# A nanobody against a 20 kDa chaperonin

The starting design is a nanobody whose three binding loops, CDR1 to CDR3, lie against strands and loops of a Dictyostelia protein annotated as a chloroplastic 20 kDa chaperonin. All structures and binding effects described here come from computer prediction, not experiment.

The target sequence, possibly a single domain, is: MSAIKSFKPLFDKVLIQRIVKTESKTAGGIYLPTSVSNKINEALVIEVGTGRRSNATGAFLPTLLKKGDRVLLGETKGEKINVNGVDCEILHEAEILGLME

The starting binder is: QVQLQESGGGLVQAGGSLRLSCTASGRTSSIFIMGWFRQAPGKEREFVATVFLVLGDTDYADSVKGRFTISRDNAKNTVYLQMNSLKPEDTAVYYCAAGDSYRPRSEEGYDYWGQGTQVTVSS

The predicted pose of the binder on its target:
Amino acid sequence: MSAIKSFKPLFDKVLIQRIVKTESKTAGGIYLPTSVSNKINEALVIEVGTGRRSNATGAFLPTLLKKGDRVLLGETKGEKINVNGVDCEILHEAEILGLME
Amino acid sequence: QVQLQESGGGLVQAGGSLRLSCTASGRTSSIFIMGWFRQAPGKEREFVATVFLVLGDTDYADSVKGRFTISRDNAKNTVYLQMNSLKPEDTAVYYCAAGDSYRPRSEEGYDYWGQGTQVTVSS
């Protein structure tokens, strides 16, 4: 699995890359530790699935997120995947807390 | 921080080709896009090309479409700009840029910039 070169999420899944802030400056210009930066849980949506069908109605439910959205993640961890040498995660859209701009 | 180093610039006759390289070093794990801008004397810096590193999508300025090709090698943290069918109008300082946003055509989408490499196309 380490050599994945292309990836298209299925159904209501999304591929995200977490935003890892290497530098978080205080008012004095002091860098914060990486563990503090991980509290933010922001990510960029890299690719999205097309949607899923409702179990109750059979209707098609398109994915609402789109490529390029910046999102806030909850405490649920996605399935880890390395795509073209970049560490990414696969989540269901419902596991994402919301859009950021 | 991320440092970007360009190479491959030079002098070439019109109709010729050059290949620019840009290698990123430092904390590269948060870079989403890498691309190229250029600035001719007396002009504003303009977008040339960009590549999104995870899936390889590309975007090009209309003035270079079909002549320039951007590519990346994520294992080497390097992007390349293959410039074919060069015209005197392509003469400029070419800057490599990298960022963590999905705004490929705007300078504001790029947080890190190289020092630039001169490309001169003689008629």

Residues are numbered sequentially along each chain, without an antibody numbering scheme. The binder's Phe32 lies against target Gln17, Ile19 and Leu44, and its Val54 sits among target Ile46, Val83, Val86 and Cys88. Binder Asp57 and Asp100 form salt bridges with target Lys67 and Arg70, respectively. Each mutant is made from, and compared with, the best design so far, called the incumbent.

## CDR2 and the contact with target Arg70

The first mutant has valine in place of Phe52, a CDR2 residue with no steady target contact. In this binder, the edit is predicted to boost binding, and it is kept. Val52 makes no steady contact either, but CDR1 adjusts: the backbone hydrogen bond to target Gln17 passes from binder Ser29 to Ile31, while Ser30 loses its bond to target Val20 and Phe32 leaves Gln17. The benefit may be indirect, through how the loops settle.

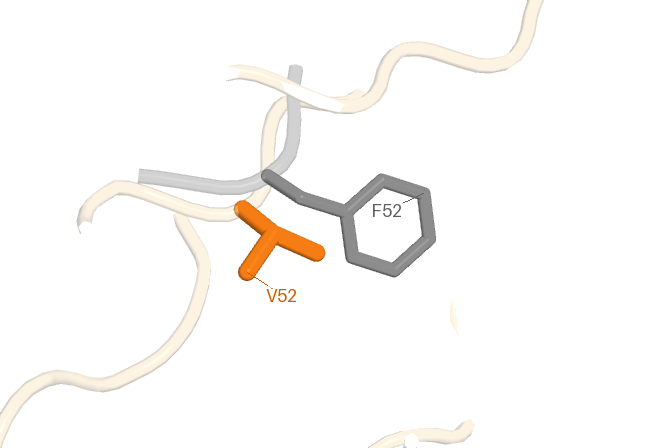
Valine in place of Phe52, with the old side chain gray and the new one orange; target residues, blue in the close-ups, are too distant to appear here. The close-ups each come from a single predicted structure, whose polar contacts are dashed; a bond that most other predictions lack is treated as absent in the text.

Next come asparagine in place of Leu55, which lies against target Ser6, Ile46 and Glu47, and valine in place of Asp100, the partner of target Arg70. As a variant of the incumbent, this is predicted to be a much weaker binder. No reliable pose emerges. A nonpolar contact and a salt bridge are removed together, so their costs cannot be separated.

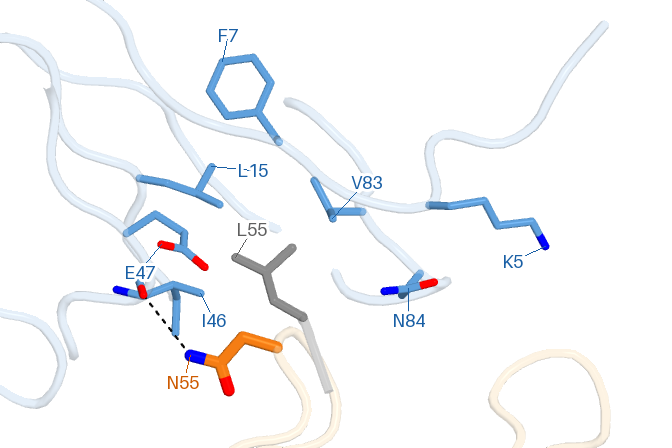
Asparagine in place of Leu55, near target Ile46, Glu47 and Asn84.

Another mutant has arginine in place of that same Leu55 and leucine in place of Tyr102, which touches target Gly68. The predicted effect is a severe impairment, again without a dependable pose. Arginine may be unwelcome near target Lys67, though the lost aromatic ring could also matter.

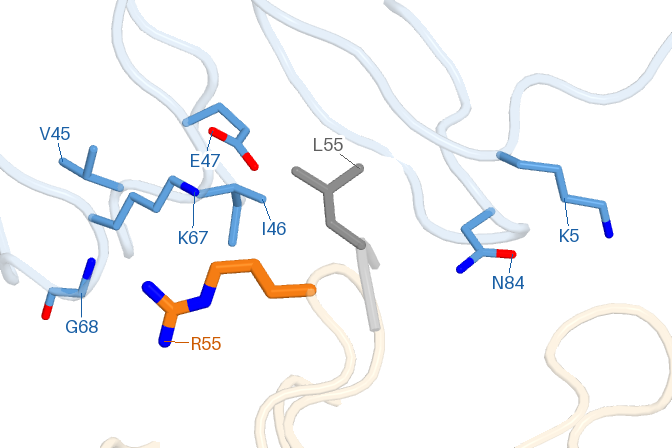
Arginine in place of Leu55, near target Ile46, Glu47 and Lys67.

Glycine in place of Ser29, which grazes target Gln17 and Val20, is now paired with valine in place of Asp100, the partner of target Arg70. The pair reduces predicted binding. Gly29 still skims Gln17 and binder Ser30 gains contact with Val20, but Val100 only brushes target Ile19 and Leu44. In this pose, valine seems to give up the salt bridge for little in return.

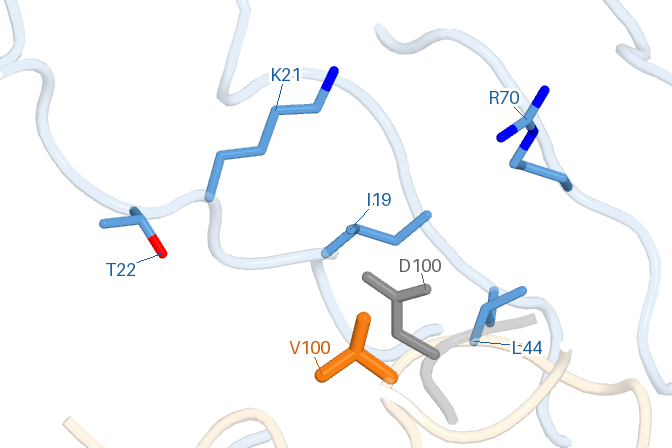
Valine in place of Asp100, near target Ile19, Leu44 and Arg70.

## The surface around target Leu44, Ile46 and Lys67

The next mutant carries threonine in place of Phe32, tyrosine in place of Val54, tryptophan in place of Asp100 and methionine in place of Ser101. Phe32 rests on target Leu44, Val54 occupies the nonpolar patch around Ile46, Asp100 pairs with Arg70, and Ser101 grazes Leu44 and Arg70. The mutant is expected to bind far more weakly and cannot be placed with confidence. Crowding is plausible, since three side chains grow.

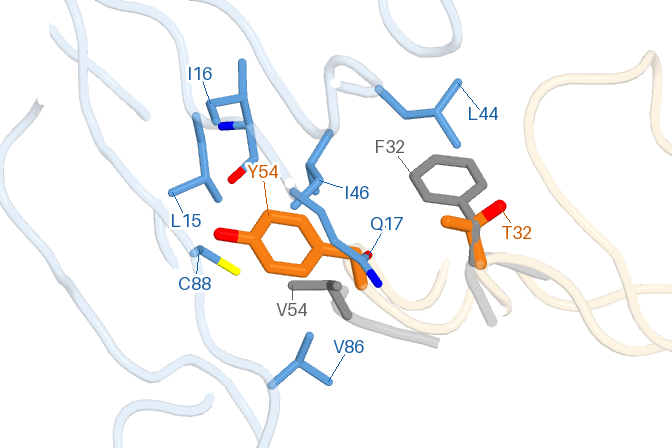
Tyrosine in place of Val54 and threonine in place of Phe32, laid onto the incumbent's pose near target Leu44, Ile46 and Val86.

Lysine in place of Ser30, which skims target Gln17 and Val20, comes with isoleucine in place of Phe32, proline in place of Val54 and aspartate in place of Ser101. A major impairment is predicted, and the pose is unresolved. Val54 hydrogen-bonds to target Asn84 through its backbone, and proline, with its rigid ring and no amide hydrogen, could disturb that arrangement. It is only one of four suspects.

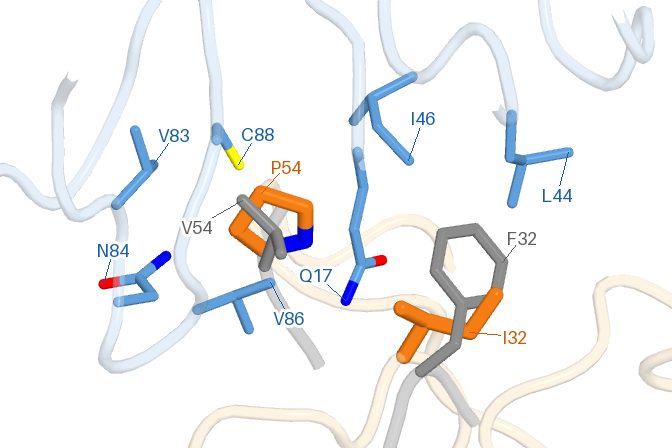
Proline in place of Val54 and isoleucine in place of Phe32, near target Leu44, Ile46 and Asn84.

A single edit puts isoleucine in place of Asp57, the salt-bridge partner of target Lys67. Modelled binding drops sharply, and no trustworthy pose remains. Isoleucine cannot offset the lysine's charge, which suggests that this ion pair helps anchor CDR2.

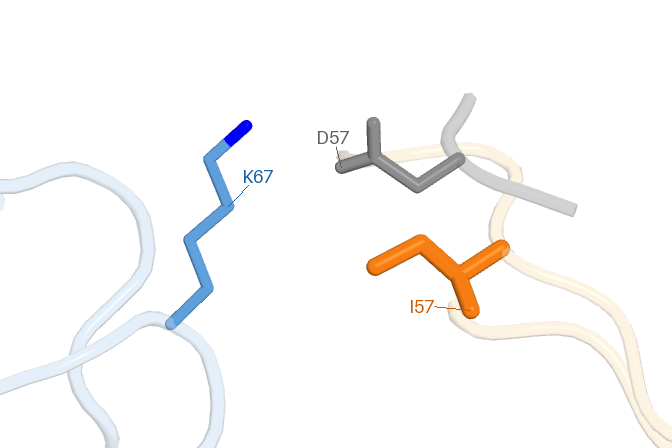
Isoleucine in place of Asp57, beside target Lys67.

Alanine in place of Val54, on the target's Ile46 patch, is combined with phenylalanine in place of Tyr112, which has no steady target contact. This is predicted to be a stronger binder, and both edits are carried forward. Ala54 retains target Ile46, Val86 and the backbone bond to Asn84 but gives up Val83 and Cys88, while binder Phe32 regains target Gln17. A smaller side chain may let the loop sit more comfortably, although Phe112 could contribute indirectly.

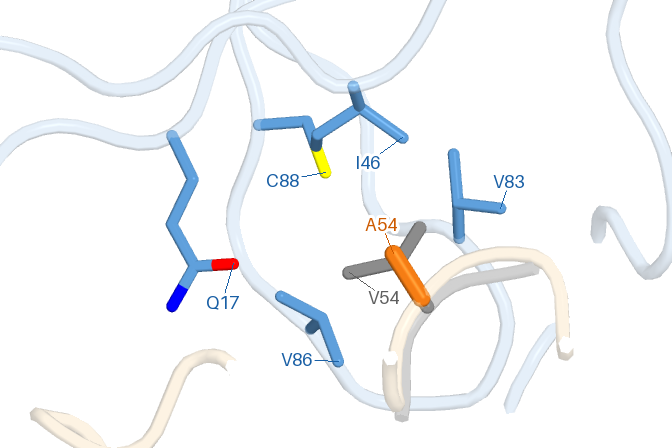
Alanine in place of Val54, near target Ile46, Val83, Val86 and Cys88.

## CDR3 and its neighboring loops

The following mutant has tyrosine in place of Phe32, valine in place of Ala54, phenylalanine in place of Ser101 and arginine in place of Pro104. Phe32 now touches target Gln17, Leu44 and Ile46, Ala54 adjoins it on Ile46, Ser101 grazes Leu44 and Arg70, and Pro104 makes no steady contact. The prediction is a large impairment, with no convincing pose. Added bulk or an altered CDR3 shape might be responsible.

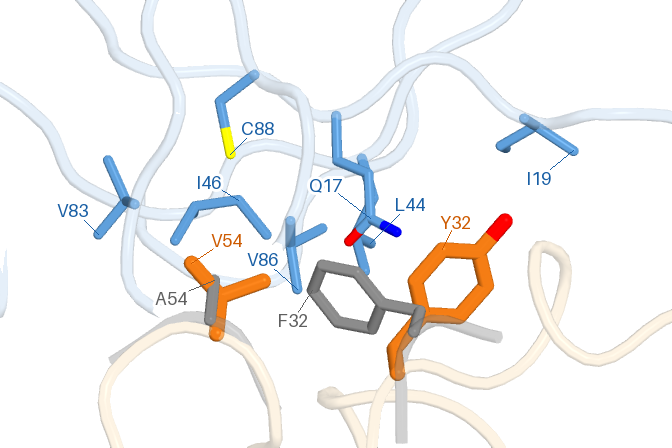
Valine in place of Ala54 and tyrosine in place of Phe32, near target Gln17, Leu44 and Ile46.

Leucine in place of Phe32 is then tried with asparagine in place of Ser101, histidine in place of Tyr102 and serine in place of Arg103. Tyr102 touches target Gly68, whereas Arg103 has no steady partner. These edits greatly reduce predicted binding. Without a reliable pose, there are no contacts to explain why.

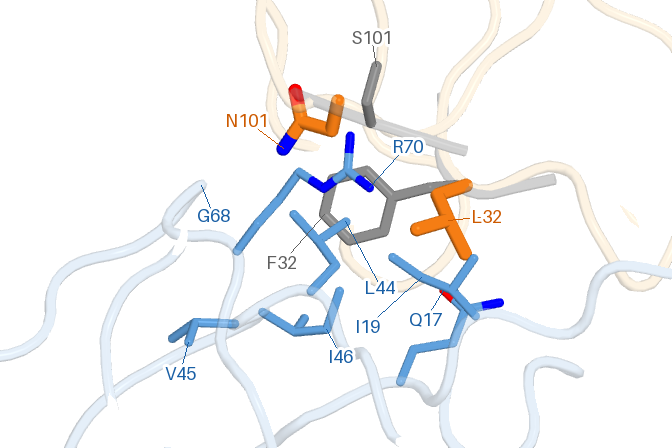
Leucine in place of Phe32 and asparagine in place of Ser101, near target Ile19, Leu44 and Arg70.

Another set puts phenylalanine in place of Leu53, asparagine in place of both Asp57 and Asp100, and alanine in place of Tyr102. Leu53 skims target Asn84 and Val86, Asp57 pairs with Lys67, and Tyr102 touches Gly68; Asp100 by now only grazes Ile19, Leu44 and Arg70. The result is a weaker binder by prediction, in a different pose. Asn100 hydrogen-bonds to the backbone of target Arg18, Val20 and Lys21, and Ala102 also bonds to Lys21. Phe53 just brushes target Val86, and Asn57 has no steady contact. The new bonds may not make up for the lost salt bridge.

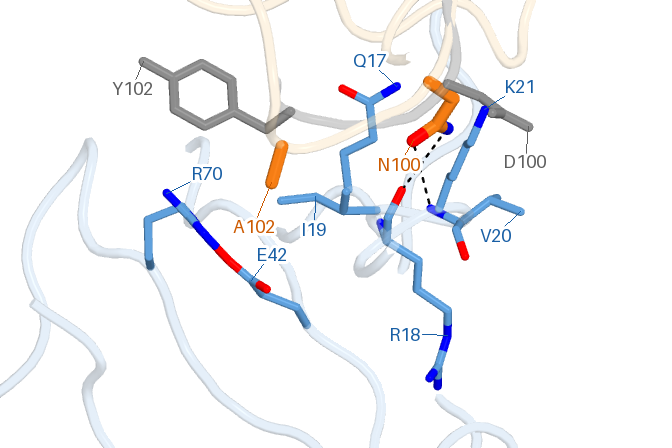
Asparagine in place of Asp100 and alanine in place of Tyr102, with the old binder laid onto the new pose near target Arg18, Val20 and Lys21.

The next mutant combines valine in place of Phe32, asparagine in place of Leu55, valine in place of Asp100 and glycine in place of Ser101. Phe32 contacts target Gln17, Leu44 and Ile46, Leu55 contacts Ser6, Ile46 and Glu47, and the two CDR3 residues touch only lightly around Leu44 and Arg70. An improvement is predicted, and this mutant becomes the incumbent.

The pose shifts. Val32 meets target Gln17 and Ile19, Asn55 hydrogen-bonds to the backbone of target Ile46, and Val100 lies against target Val20, bonding backbone to backbone. Gly101 skims target Ile19 and Val20. Binder Ser29 gains hydrogen bonds to target Asp87, and Val52 reaches target Leu44, while Ala54 leaves target Val86 and Tyr102 leaves Gly68. Asn55 and Val100 fared badly together earlier, so their value apparently depends on context. Smaller residues at binder positions 32, 54 and 101 may allow this seating, but no one edit can claim the gain.

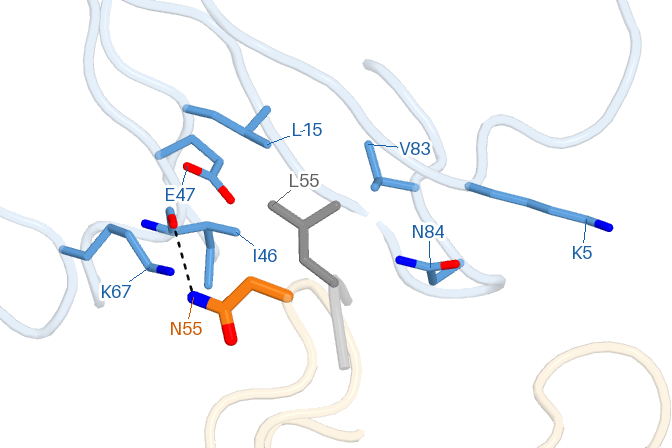
Asparagine in place of Leu55, near target Ile46, Glu47 and Lys67.

## The loops facing target Ile46 and Val20

Arginine now goes in place of Asn55, which hydrogen-bonds to the backbone of target Ile46. In this binder, the edit lowers predicted binding. Arg55 preserves that bond but brings positive charge close to target Lys67. The binder's Asp57 loses its salt bridge and its Val52 loses target Leu44. Repulsion is a likely cause, consistent with the earlier arginine mutant.

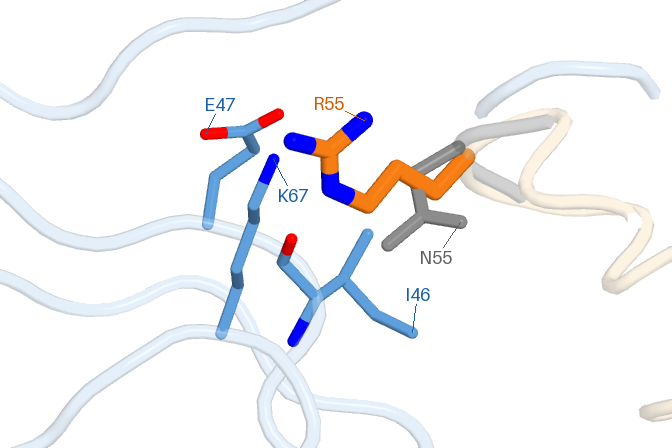
Arginine in place of Asn55, near target Ile46, Glu47 and Lys67.

Glutamate in place of Gly101 adds a side chain where the loop skims target Ile19 and Val20. This variant is predicted to bind much more weakly. Glu101 touches Ile19 and forms a salt bridge with target Lys21, yet binder Val100 loses its backbone bond to Val20, Tyr102 loses Ile19, and Val52 loses target Leu44. The side chain probably disrupts a close fit worth more than the new ion pair.

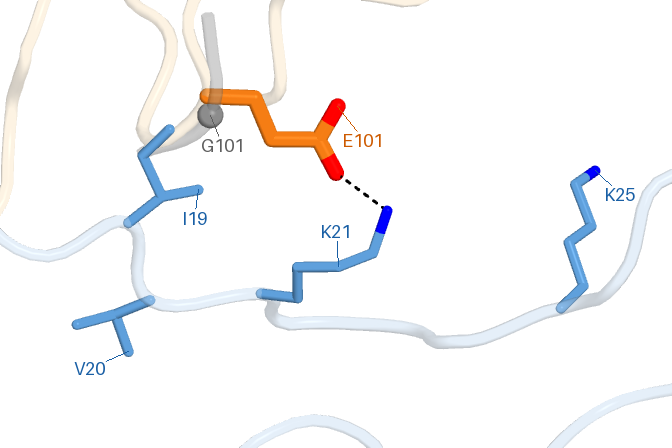
Glutamate in place of Gly101, near target Ile19, Val20 and Lys21.

A further mutant has glycine in place of Ser29, valine in place of Ala54, phenylalanine in place of Gly101 and arginine in place of Tyr102. Ser29 bonds to target Asp87, Ala54 meets Ile46 and Asn84, Gly101 skims Ile19 and Val20, and Tyr102 lies across Ile19, Leu44 and Arg70. A severe impairment is predicted, with no credible pose. Losing the serine hydroxyl, crowding the loops and placing a positive charge near Arg70 could all contribute.

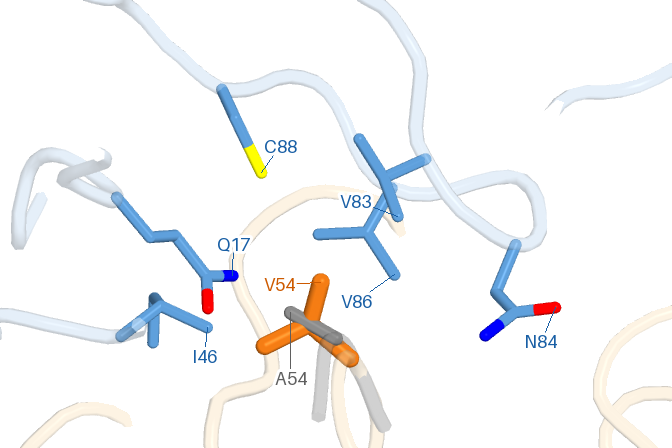
Valine in place of Ala54, near target Ile46, Val83 and Val86.

Histidine in place of Ala54 changes only the residue that touches target Ile46 and bonds to Asn84. Computed binding falls steeply, and the binder finds no well-defined pose. A bulky, polar ring probably fits poorly in this nonpolar site, where only alanine and valine have given clear poses.

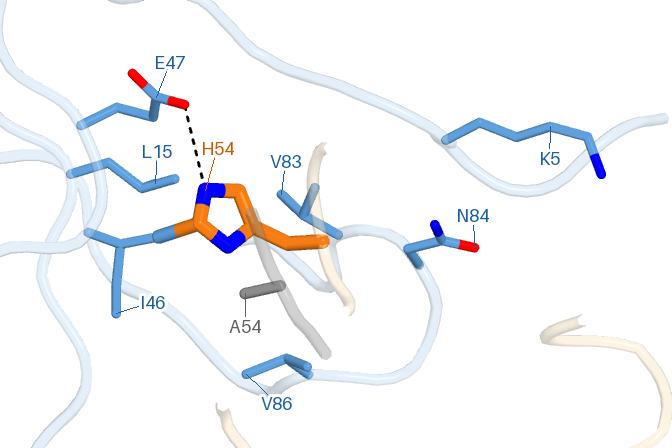
Histidine in place of Ala54, near target Ile46, Val83 and Asn84.

Tyrosine in place of Val32 is combined with valine in place of Ala54, arginine in place of Tyr102 and valine in place of Asp111. Val32 touches target Gln17 and Ile19, Ala54 touches Ile46, Tyr102 spans Ile19, Leu44 and Arg70, and Asp111 meets Ile30. The mutant is expected to be a far weaker binder. The pose shifts, with Tyr32 and Val54 making contacts much like those of the earlier Phe32 and Val54. Arg102 approaches the like-charged target Arg70, and Val111 only grazes target Thr22. Binder Val100 loses its bond to target Val20, and Val52 and Leu53 lose their contacts. Bulk and repulsion together may undo the incumbent's seating.

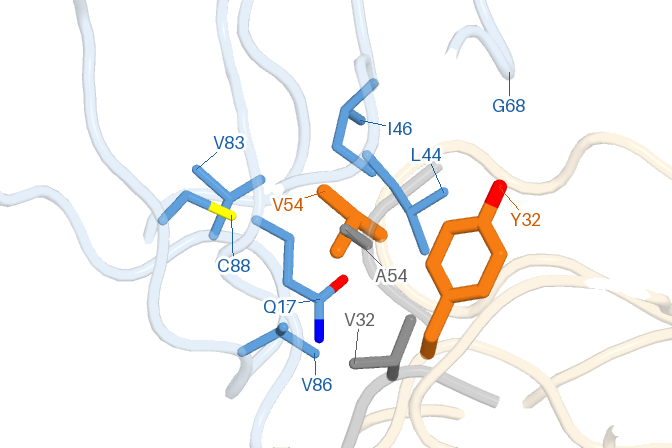
Valine in place of Ala54 and tyrosine in place of Val32, near target Gln17, Leu44, Ile46 and Val86.

## The whole interface

The best design overall is: QVQLQESGGGLVQAGGSLRLSCTASGRTSSIVIMGWFRQAPGKEREFVATVVLANGDTDYADSVKGRFTISRDNAKNTVYLQMNSLKPEDTAVYYCAAGVGYRPRSEEGYDFWGQGTQVTVSS

It differs from the start by Val32, Val52, Ala54, Asn55, Val100, Gly101 and Phe112. It is predicted to bind far better, with a confidently modelled interface.

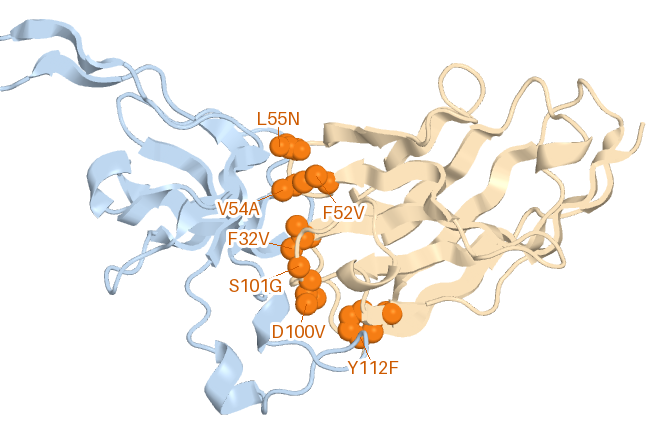
The final complex, with the target pale blue, the binder pale orange and the side chains that differ from the start shown as orange spheres.

The predictions favor compact side chains over the target's nonpolar surface: binder Val32 on Ile19, Val52 on Leu44, Ala54 on Ile46 and Val100 on Val20, with glycine at binder position 101 apparently leaving room for a close approach. Binder Leu53 covers target Val86, and the ring of Tyr102 spans target Ile19, Leu44 and Arg70.

Around this core, they favor an acidic residue at binder position 57 facing target Lys67, along with neutral hydrogen-bonding residues: Ser29 to target Asp87, Asn55 to the backbone of target Ile46, and framework Asn74 to target Asn84. The binder's backbone adds bonds to target Gln17, Val20 and Asn84. Several of these preferences appear only in combination.

The predictions disfavor large side chains at binder positions 54 and 101, removal of the charge at 57, and arginine at 55 or, less certainly, 102, where it approaches the target's own positive charges.